# Fitting a nanobody to RecX

The target is the regulatory protein RecX from Ligilactobacillus, a member of a bacterial family that regulates the recombinase RecA.

Target sequence: MGIMVKKITSIAAQKKPGRFNIFLDGQYAFPVSENVLIKYRLTKGMELTEDLITALKQADLQAKAYNKALDYLSYQLRTEKEISTYLKKLATPADDIADIIAKLHELNLLDDLAYAKSYVRTSANTTDKGPFVITQKLKQKGVSQALITEALTEFSLEQQVQNAVKIAQKFVAKNSSISFQALKTKLQQRLATKGFSSEVISLVMDELQLTKDEDQQAEALKKQAQKIWRRYQRFDEPERSFKLKQALYRKGFSLTEIESYLQELAE

Starting nanobody: QLQLVESGGGLVQAGGSMRLSCAASGFSDIFSAGWHRQAPGKQRELVAKILGPVTEYDDSVKGRFTISRDNTKNTVYLQMNSLKVEDTAVYYCAALDSSRFPQRLYWGQGTQVTVSS

Here is the predicted structure of the unmutated complex.
Amino acid sequence: MGIMVKKITSIAAQKKPGRFNIFLDGQYAFPVSENVLIKYRLTKGMELTEDLITALKQADLQAKAYNKALDYLSYQLRTEKEISTYLKKLATPADDIADIIAKLHELNLLDDLAYAKSYVRTSANTTDKGPFVITQKLKQKGVSQALITEALTEFSLEQQVQNAVKIAQKFVAKNSSISFQALKTKLQQRLATKGFSSEVISLVMDELQLTKDEDQQAEALKKQAQKIWRRYQRFDEPERSFKLKQALYRKGFSLTEIESYLQELAE
Amino acid sequence: QLQLVESGGGLVQAGGSMRLSCAASGFSDIFSAGWHRQAPGKQRELVAKILGPVTEYDDSVKGRFTISRDNTKNTVYLQMNSLKVEDTAVYYCAALDSSRFPQRLYWGQGTQVTVSS
């Protein structure tokens, strides 16, 4: 059982900057980065064991992965999870990933809290997203719940209500042809889907102080009834009228309102 | 409004020095920035970039050019020493807007550098 030792016979620069080819016993063996060359003090005539050759190849792969992580960060801010995921896709060993992430932290190139704060500020100022949607997105990016909670302090309750009121005003303006009950229910559902809390939704409803306009309600019922009546033209009385009543009730109109409308039609 | 404005270009004798400036108005912080150049009839190429404390250079300028950043003035610099005729190009500043998502790279309008023999 002998230890294989090979001698460096030449070190030749590649066309790529900072890359060198190592020749062992007259034959090409492997490439290394300049950092590896300097760190291990590689020179012509140096004897390498099989273990040291393996370590040099591993060090070169880690140096490549580190440079790819730096390039990945050049295009946008990244979370620690995004870097870890990227390096895993490059088949980087787990110990090397940990070393690279530690180095990026040392250089202040990773800061999940700063990332989260930037995302929250942008979302609050330029979108209609509420805190729950923002939280889900940040969780997908690998930001911890503790950091998300801290970052969400950038999105004050006052601003959340202001943003949600704007959504609600647009929704009310666009939905004049549905029942008042359906309007309130659908508005609350829309705000919840946008990621606003029940507390914020309640404050929005209190601020809007929506009230039922009986003339508007009757006109909405009439418009809905006319559409439903045409859809049921294949049915004969009394089935057609009964189906109309059922559909209007499902849309949030009261039986009193429905019966008043139907009575006006018979007259 | 985000804007990058380069300055400091002009005519310089071979072997001379020149400093380019890139004023980044509207940016909150300059995290990633760089200098590119485009010679007549060639594609735009990266010259130098800065990412946090890390700098990178094209081989043709390594040792002669230095990129730096002053966050108090929100400005990126390119110090060019030992200039060669081959360095003649329009030089463009680029910086990453990190204040919104999705993030995007902004470009200046460029400044002409002409190196005479």

Residues are numbered sequentially along each chain, not by an antibody scheme. Every structure and binding outcome here is predicted, and none is measured.

The site combines a helix carrying Leu70 to Tyr75, the following loop with Gln76 and Leu77, nearby Leu107 and Leu109, and a helical stretch from Tyr115 to Thr122. The nanobody sets its CDR1 and CDR2 loops against the target's leucines and Ser74, while CDR3 reaches from Tyr75 across to Thr122. Each design is made from, and compared with, the best one so far, called the parent.

## CDR1 and the target's Ser74

With S32V on the binder, predicted affinity decreases relative to the parent. The binder's Ser32 rests against the target's Ser74 and hydrogen-bonds to its backbone. The variant cannot be placed reliably, but valine is branched and has no hydroxyl, so it may both crowd the spot and forfeit the bond.

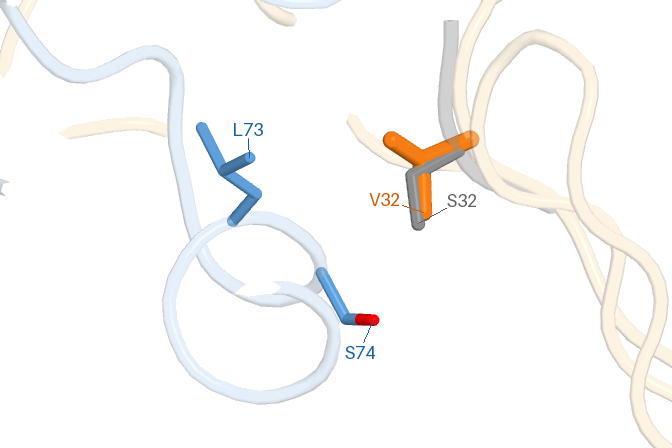
S32V laid onto the parent's pose, with the old side chain gray, the new one orange and the target's Leu73 and Ser74 blue. These views use one predicted model apiece and draw its polar contacts as dashes; the discussion ignores those that don't recur across predictions.

Next to the parent, the S32N variant is predicted to bind worse. Asparagine can form hydrogen bonds, yet no dependable binding arrangement emerges. Polarity alone seems insufficient, and the close approach to the target's Ser74 may call for serine's short reach.

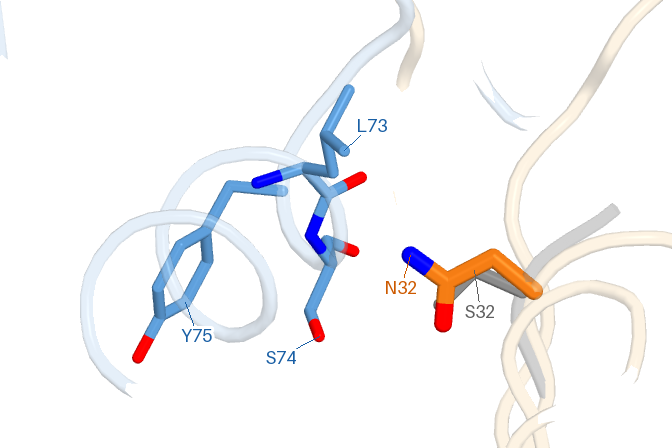
S32N laid onto the parent's pose beside the target's Leu73, Ser74 and Tyr75.

## CDR3 and CDR2 at the target's Leu77 and Leu70

Owing to Q103R, the modelled complex weakens. The binder's Gln103 lies against the target's Gln76 and Leu77 and hydrogen-bonds to the Leu77 backbone. Arginine adds length and positive charge, either of which might suit this loop poorly, although its own contacts are uncertain.

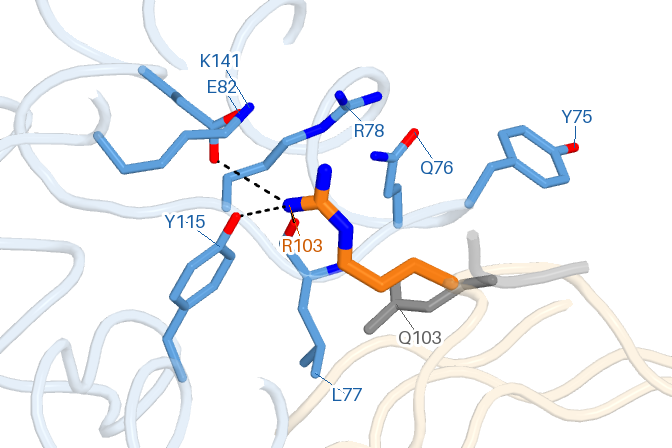
Q103R with the target's Gln76, Leu77, Arg78 and Lys141.

For the variant with S98I and Q103Y, predicted affinity falls. In the parent, Ser98 touches the target's Leu77 and bonds through its backbone to the target's Ser118. Both mutations add bulk around Leu77, so crowding is plausible, but the pose is unreliable and neither can be blamed alone.

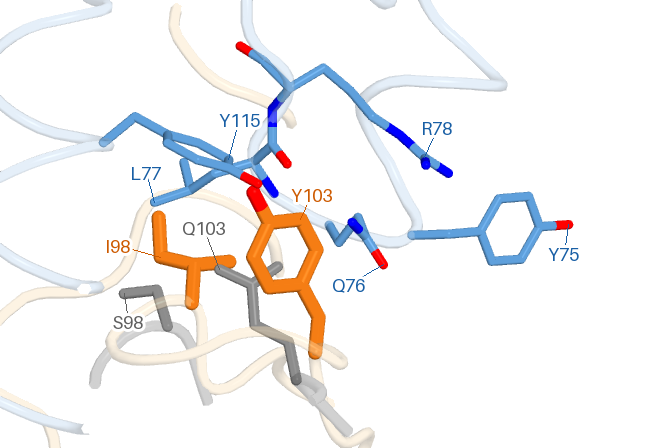
S98I and Q103Y laid onto the parent's pose near the target's Gln76, Leu77 and Tyr115.

Putting V54Y on the binder decreases its computed affinity. Val54 in CDR2 makes a compact nonpolar contact with the target's Leu70. Tyrosine's ring may be too large to reproduce that fit, though there is no trustworthy structure to confirm it.

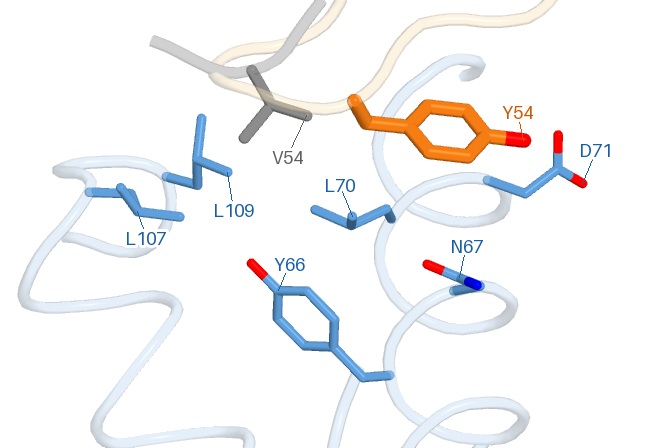
V54Y with the target's Tyr66, Leu70 and Leu107.

Next to the parent, the Q103N variant is predicted to bind far better. Asparagine keeps the amide but is one methylene shorter. It still touches the target's Leu77, while giving up the hydrogen bond to that backbone and the contact with the target's Gln76, so its own contacts do not explain the gain.

Perhaps the shorter side chain lets CDR3 settle differently: the backbones of the binder's Ser99 and Arg100 bond to the target's Ser118 in this design, and that of the binder's Phe101 to the target's Thr122. Q103N is carried forward in the new parent.

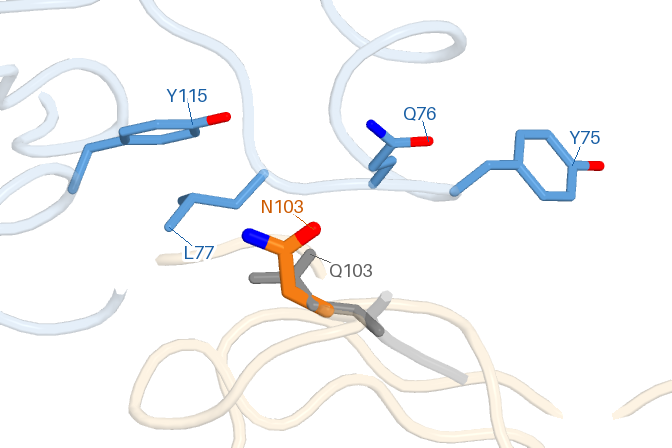
Q103N with the target's Gln76, Leu77 and Tyr115.

## The leucine and tyrosine surfaces

Owing to S98H and F101L together, the modelled complex weakens greatly. The binder's Phe101 lies against the target's Tyr115, Ser118, Tyr119 and Thr122, a surface suited to a flat ring. Leucine may cover it less well, or histidine may not fit where the binder's Ser98 meets the target's Leu77. The variant's placement is too uncertain to decide.

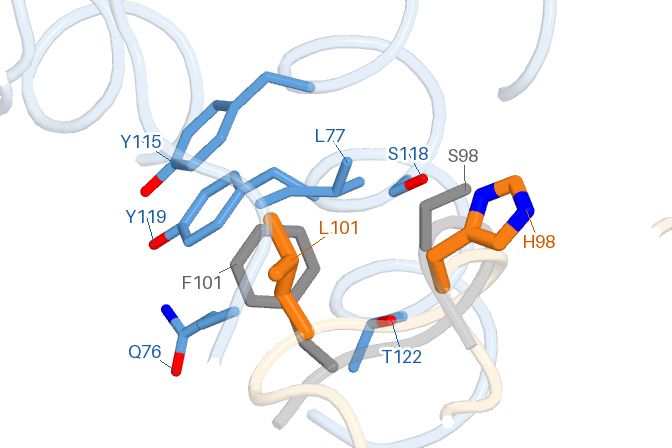
S98H and F101L with the target's Leu77, Tyr115, Tyr119 and Thr122.

For the variant with P53T and L96Y, predicted affinity falls sharply. The parent's Pro53 touches the target's Leu107, and its Leu96 meets the target's Tyr75 and Gln76. No convincing pose is found. Losing proline could loosen CDR2, while tyrosine could overfill the space at the base of CDR3.

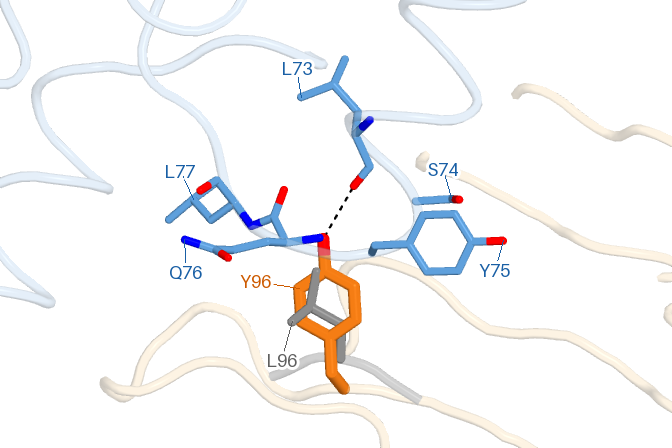
L96Y with the target's Ser74, Tyr75 and Gln76.

With L51F and F101Y on the binder, computed affinity decreases steeply. The parent's Leu51 nestles against the target's Leu70 and Leu109, where a rigid ring may be hard to accommodate. F101Y adds a hydroxyl that would need room and a polar partner if buried. Both explanations are tentative, since the variant has no clear binding mode.

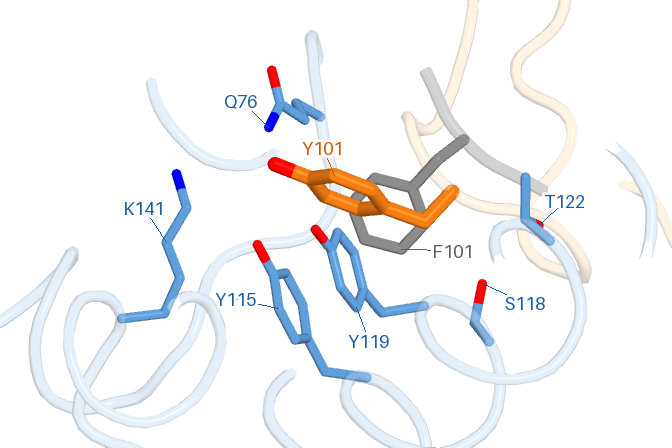
F101Y with the target's Tyr115, Tyr119, Thr122 and Lys141.

Next to the parent, the variant with S32Y and N103T is predicted to bind far worse. The binder's Tyr32 still touches the target's Ser74 but loses serine's hydrogen bond, and its Arg100 loses the backbone bond to the target's Ser118. The binder's Thr103 regains a bond to the target's Leu77 backbone, which does not rescue the design. The result agrees with the other losses at position 32 without isolating either mutation.

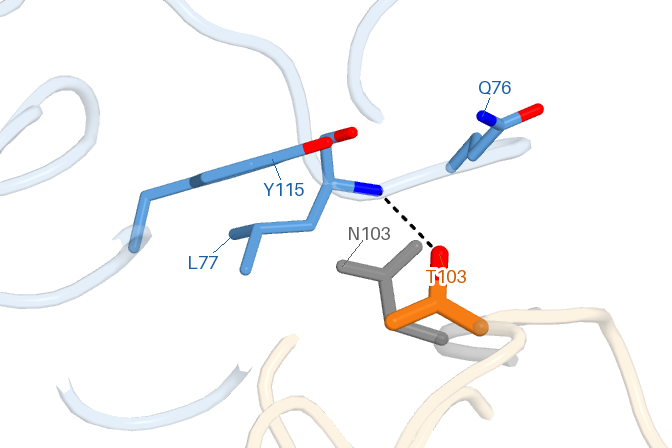
N103T with the target's Gln76, Leu77 and Tyr115.

Owing to L51Y, the modelled complex becomes much weaker. Where the tyrosine sits is unclear, but this mutation stands alone, so the loss belongs to binder position 51. Together with the design containing L51F, it suggests that the target's Leu70 and Leu109 favor an aliphatic partner over an aromatic one.

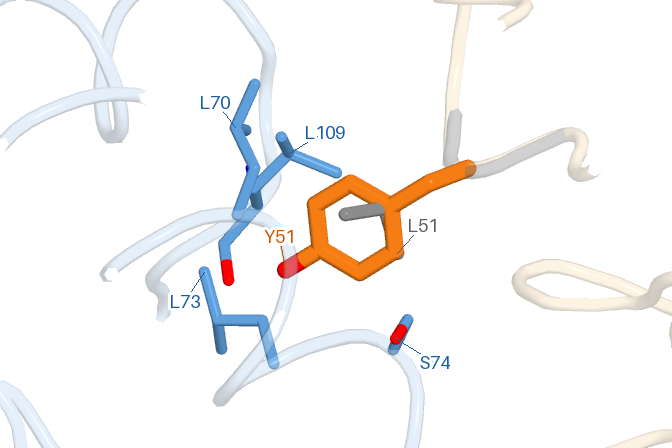
L51Y laid onto the parent's pose among the target's Leu70, Leu73 and Leu109.

For the variant with L51I and R100V, predicted affinity stays about level. The binder's Ile51 keeps the target's Leu109 and trades Leu70 for Leu73 and Ser74, and the binder's Phe31 also reaches Leu73. In CDR3, Val100 only grazes the target's Ser118 and Thr122, without arginine's backbone bond. A leucine-sized aliphatic residue appears tolerated at 51, though opposing effects could cancel. The parent is kept.

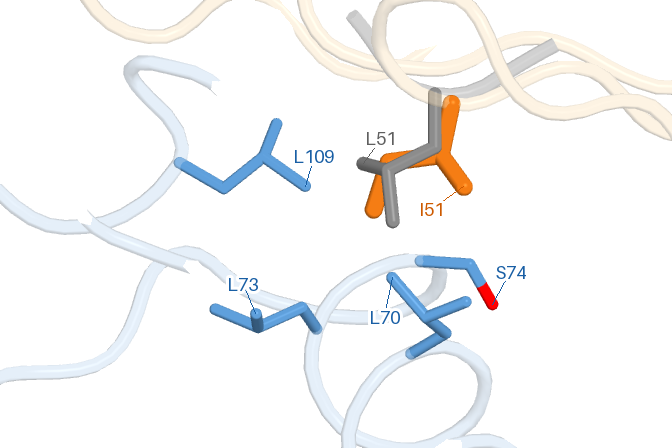
L51I with the target's Leu70, Leu73, Ser74 and Leu109.

## CDR3 from the target's Tyr75 to Thr122

Putting S99L and N103L on the binder greatly decreases its expected affinity. The parent's Ser99 bonds through its backbone to the target's Ser118, and its Asn103 touches the target's Leu77. The variant has no reliable pose, but replacing small polar residues with leucines may disturb the loop's shape.

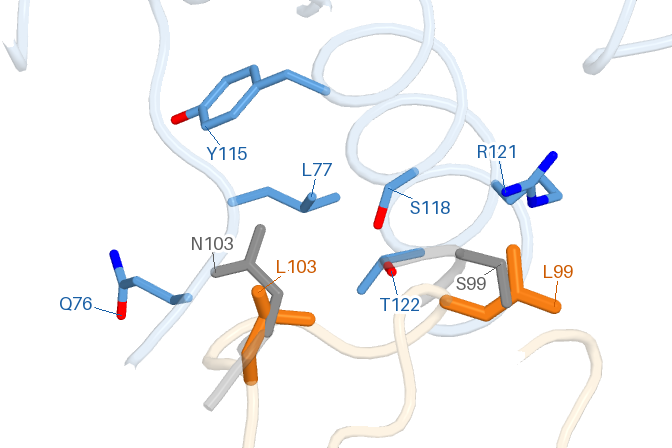
S99L and N103L with the target's Leu77, Ser118, Arg121 and Thr122.

Next to the parent, the variant with S98G and S99A is predicted to bind about equally well. Both new residues make only faint contact, and the backbone bonds from binder positions 98 to 100 to the target's Ser118 disappear. Those bonds and the serine hydroxyls therefore seem dispensable here. Small size may matter more, since the designs that enlarge either serine, always alongside another mutation, fare worse. Neither mutation is carried forward.

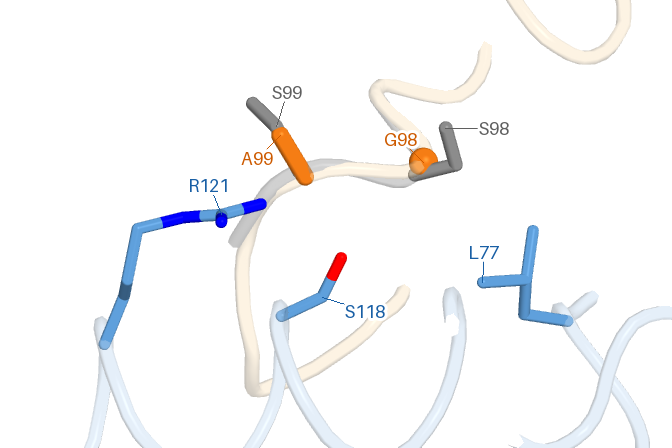
S98G and S99A with the target's Leu77, Ser118 and Arg121.

Owing to L96V and R100W together, the modelled complex strengthens. The binder's smaller Val96 keeps contact with the target's Tyr75 and Gln76. Where its Arg100 offers only a backbone bond, Trp100 lays a broad ring against the target's Arg121 and Thr122, and removes a positive charge near that arginine.

The binder's Ser99 shifts its backbone bond to the target's Arg121, its Pro102 gains one to the target's Gln76, and its Phe31 reaches the target's Leu73. Added packing is a plausible cause, though the mutations cannot be credited separately. Both enter the new parent.

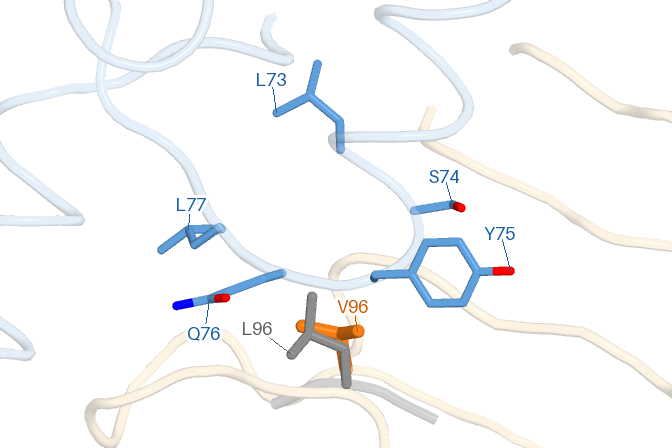
L96V with the target's Ser74, Tyr75 and Gln76.

For the variant with V96L and W100D, predicted affinity falls. The binder's restored Leu96 touches the target's Gln76 but not Tyr75, and its Asp100 merely brushes the target's Ser118 and Thr122. The backbone bonds from the binder's Pro102 and Leu105 to the target's Gln76 and Tyr75, respectively, are lost. A short carboxylate probably cannot replace tryptophan's surface, and leucine may also displace the base of the loop.

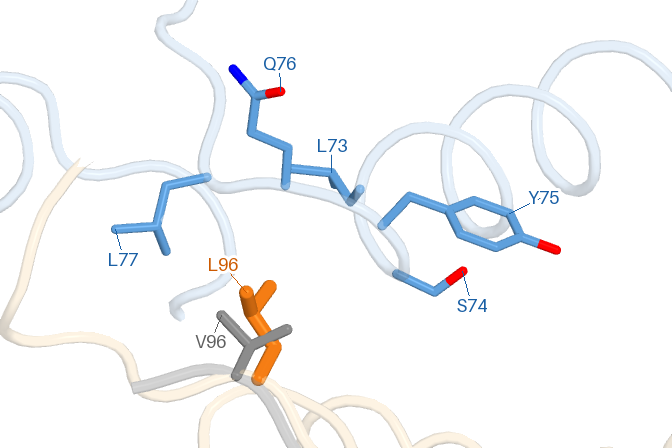
V96L with the target's Tyr75, Gln76 and Leu77.

With F101H and R104P on the binder, predicted affinity increases. His101 makes no steady contact, giving up phenylalanine's place against the target's Tyr115, Tyr119 and Thr122. The binder's Trp100 leaves the target's Arg121 and covers that surface, hydrogen-bonding to Tyr115 and, through its backbone, to the target's Ser118 and Thr122.

The binder's Pro104 touches the target's Gln76, as arginine does in the parent. Histidine may make room for tryptophan while proline stiffens the loop, but their shares are unknown. Both are kept.

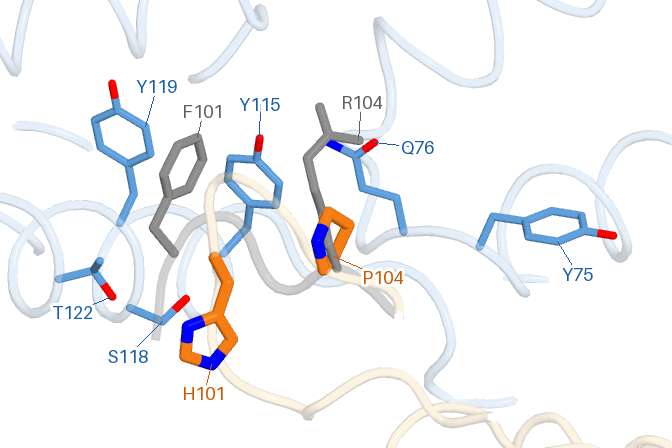
F101H and R104P with the target's Gln76, Tyr115, Tyr119 and Thr122.

## The whole interface

The best design carries L96V, R100W, F101H, Q103N and R104P, and is predicted to bind far better than the starting nanobody.

Final sequence: QLQLVESGGGLVQAGGSMRLSCAASGFSDIFSAGWHRQAPGKQRELVAKILGPVTEYDDSVKGRFTISRDNTKNTVYLQMNSLKVEDTAVYYCAAVDSSWHPNPLYWGQGTQVTVSS

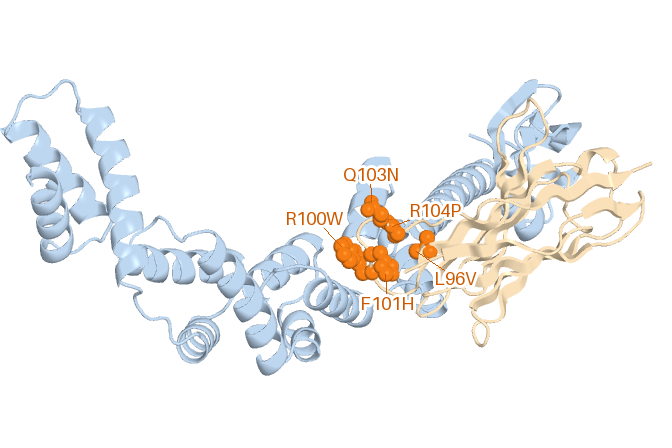
The final complex, with the target pale blue, the binder pale orange and the side chains that differ from the start as orange spheres.

On the target's leucine-rich surface, the predictions favor keeping the binder's nonpolar Phe31 and Pro53, with leucine or perhaps isoleucine at 51. Beside them, serine at 32 supplies a short hydrogen bond to the target's Ser74 backbone. The binder's Lys49 salt bridge to the target's Asp71, and its Asp59 contact with the target's Pro17, persist but are untested, as is Phe31.

In CDR3, the predictions favor a large aromatic residue against the target's Tyr115 to Thr122 stretch, best supplied by Trp100 in company with Val96, His101 and Pro104. They also favor small residues at 98 and 99 and, most clearly, asparagine at 103. They disfavor valine or asparagine at 32, tyrosine at 51 or 54, and arginine at 103. Paired mutations give weaker grounds for avoiding aspartate at 100 and extra bulk at 96, 98, 99 or 103.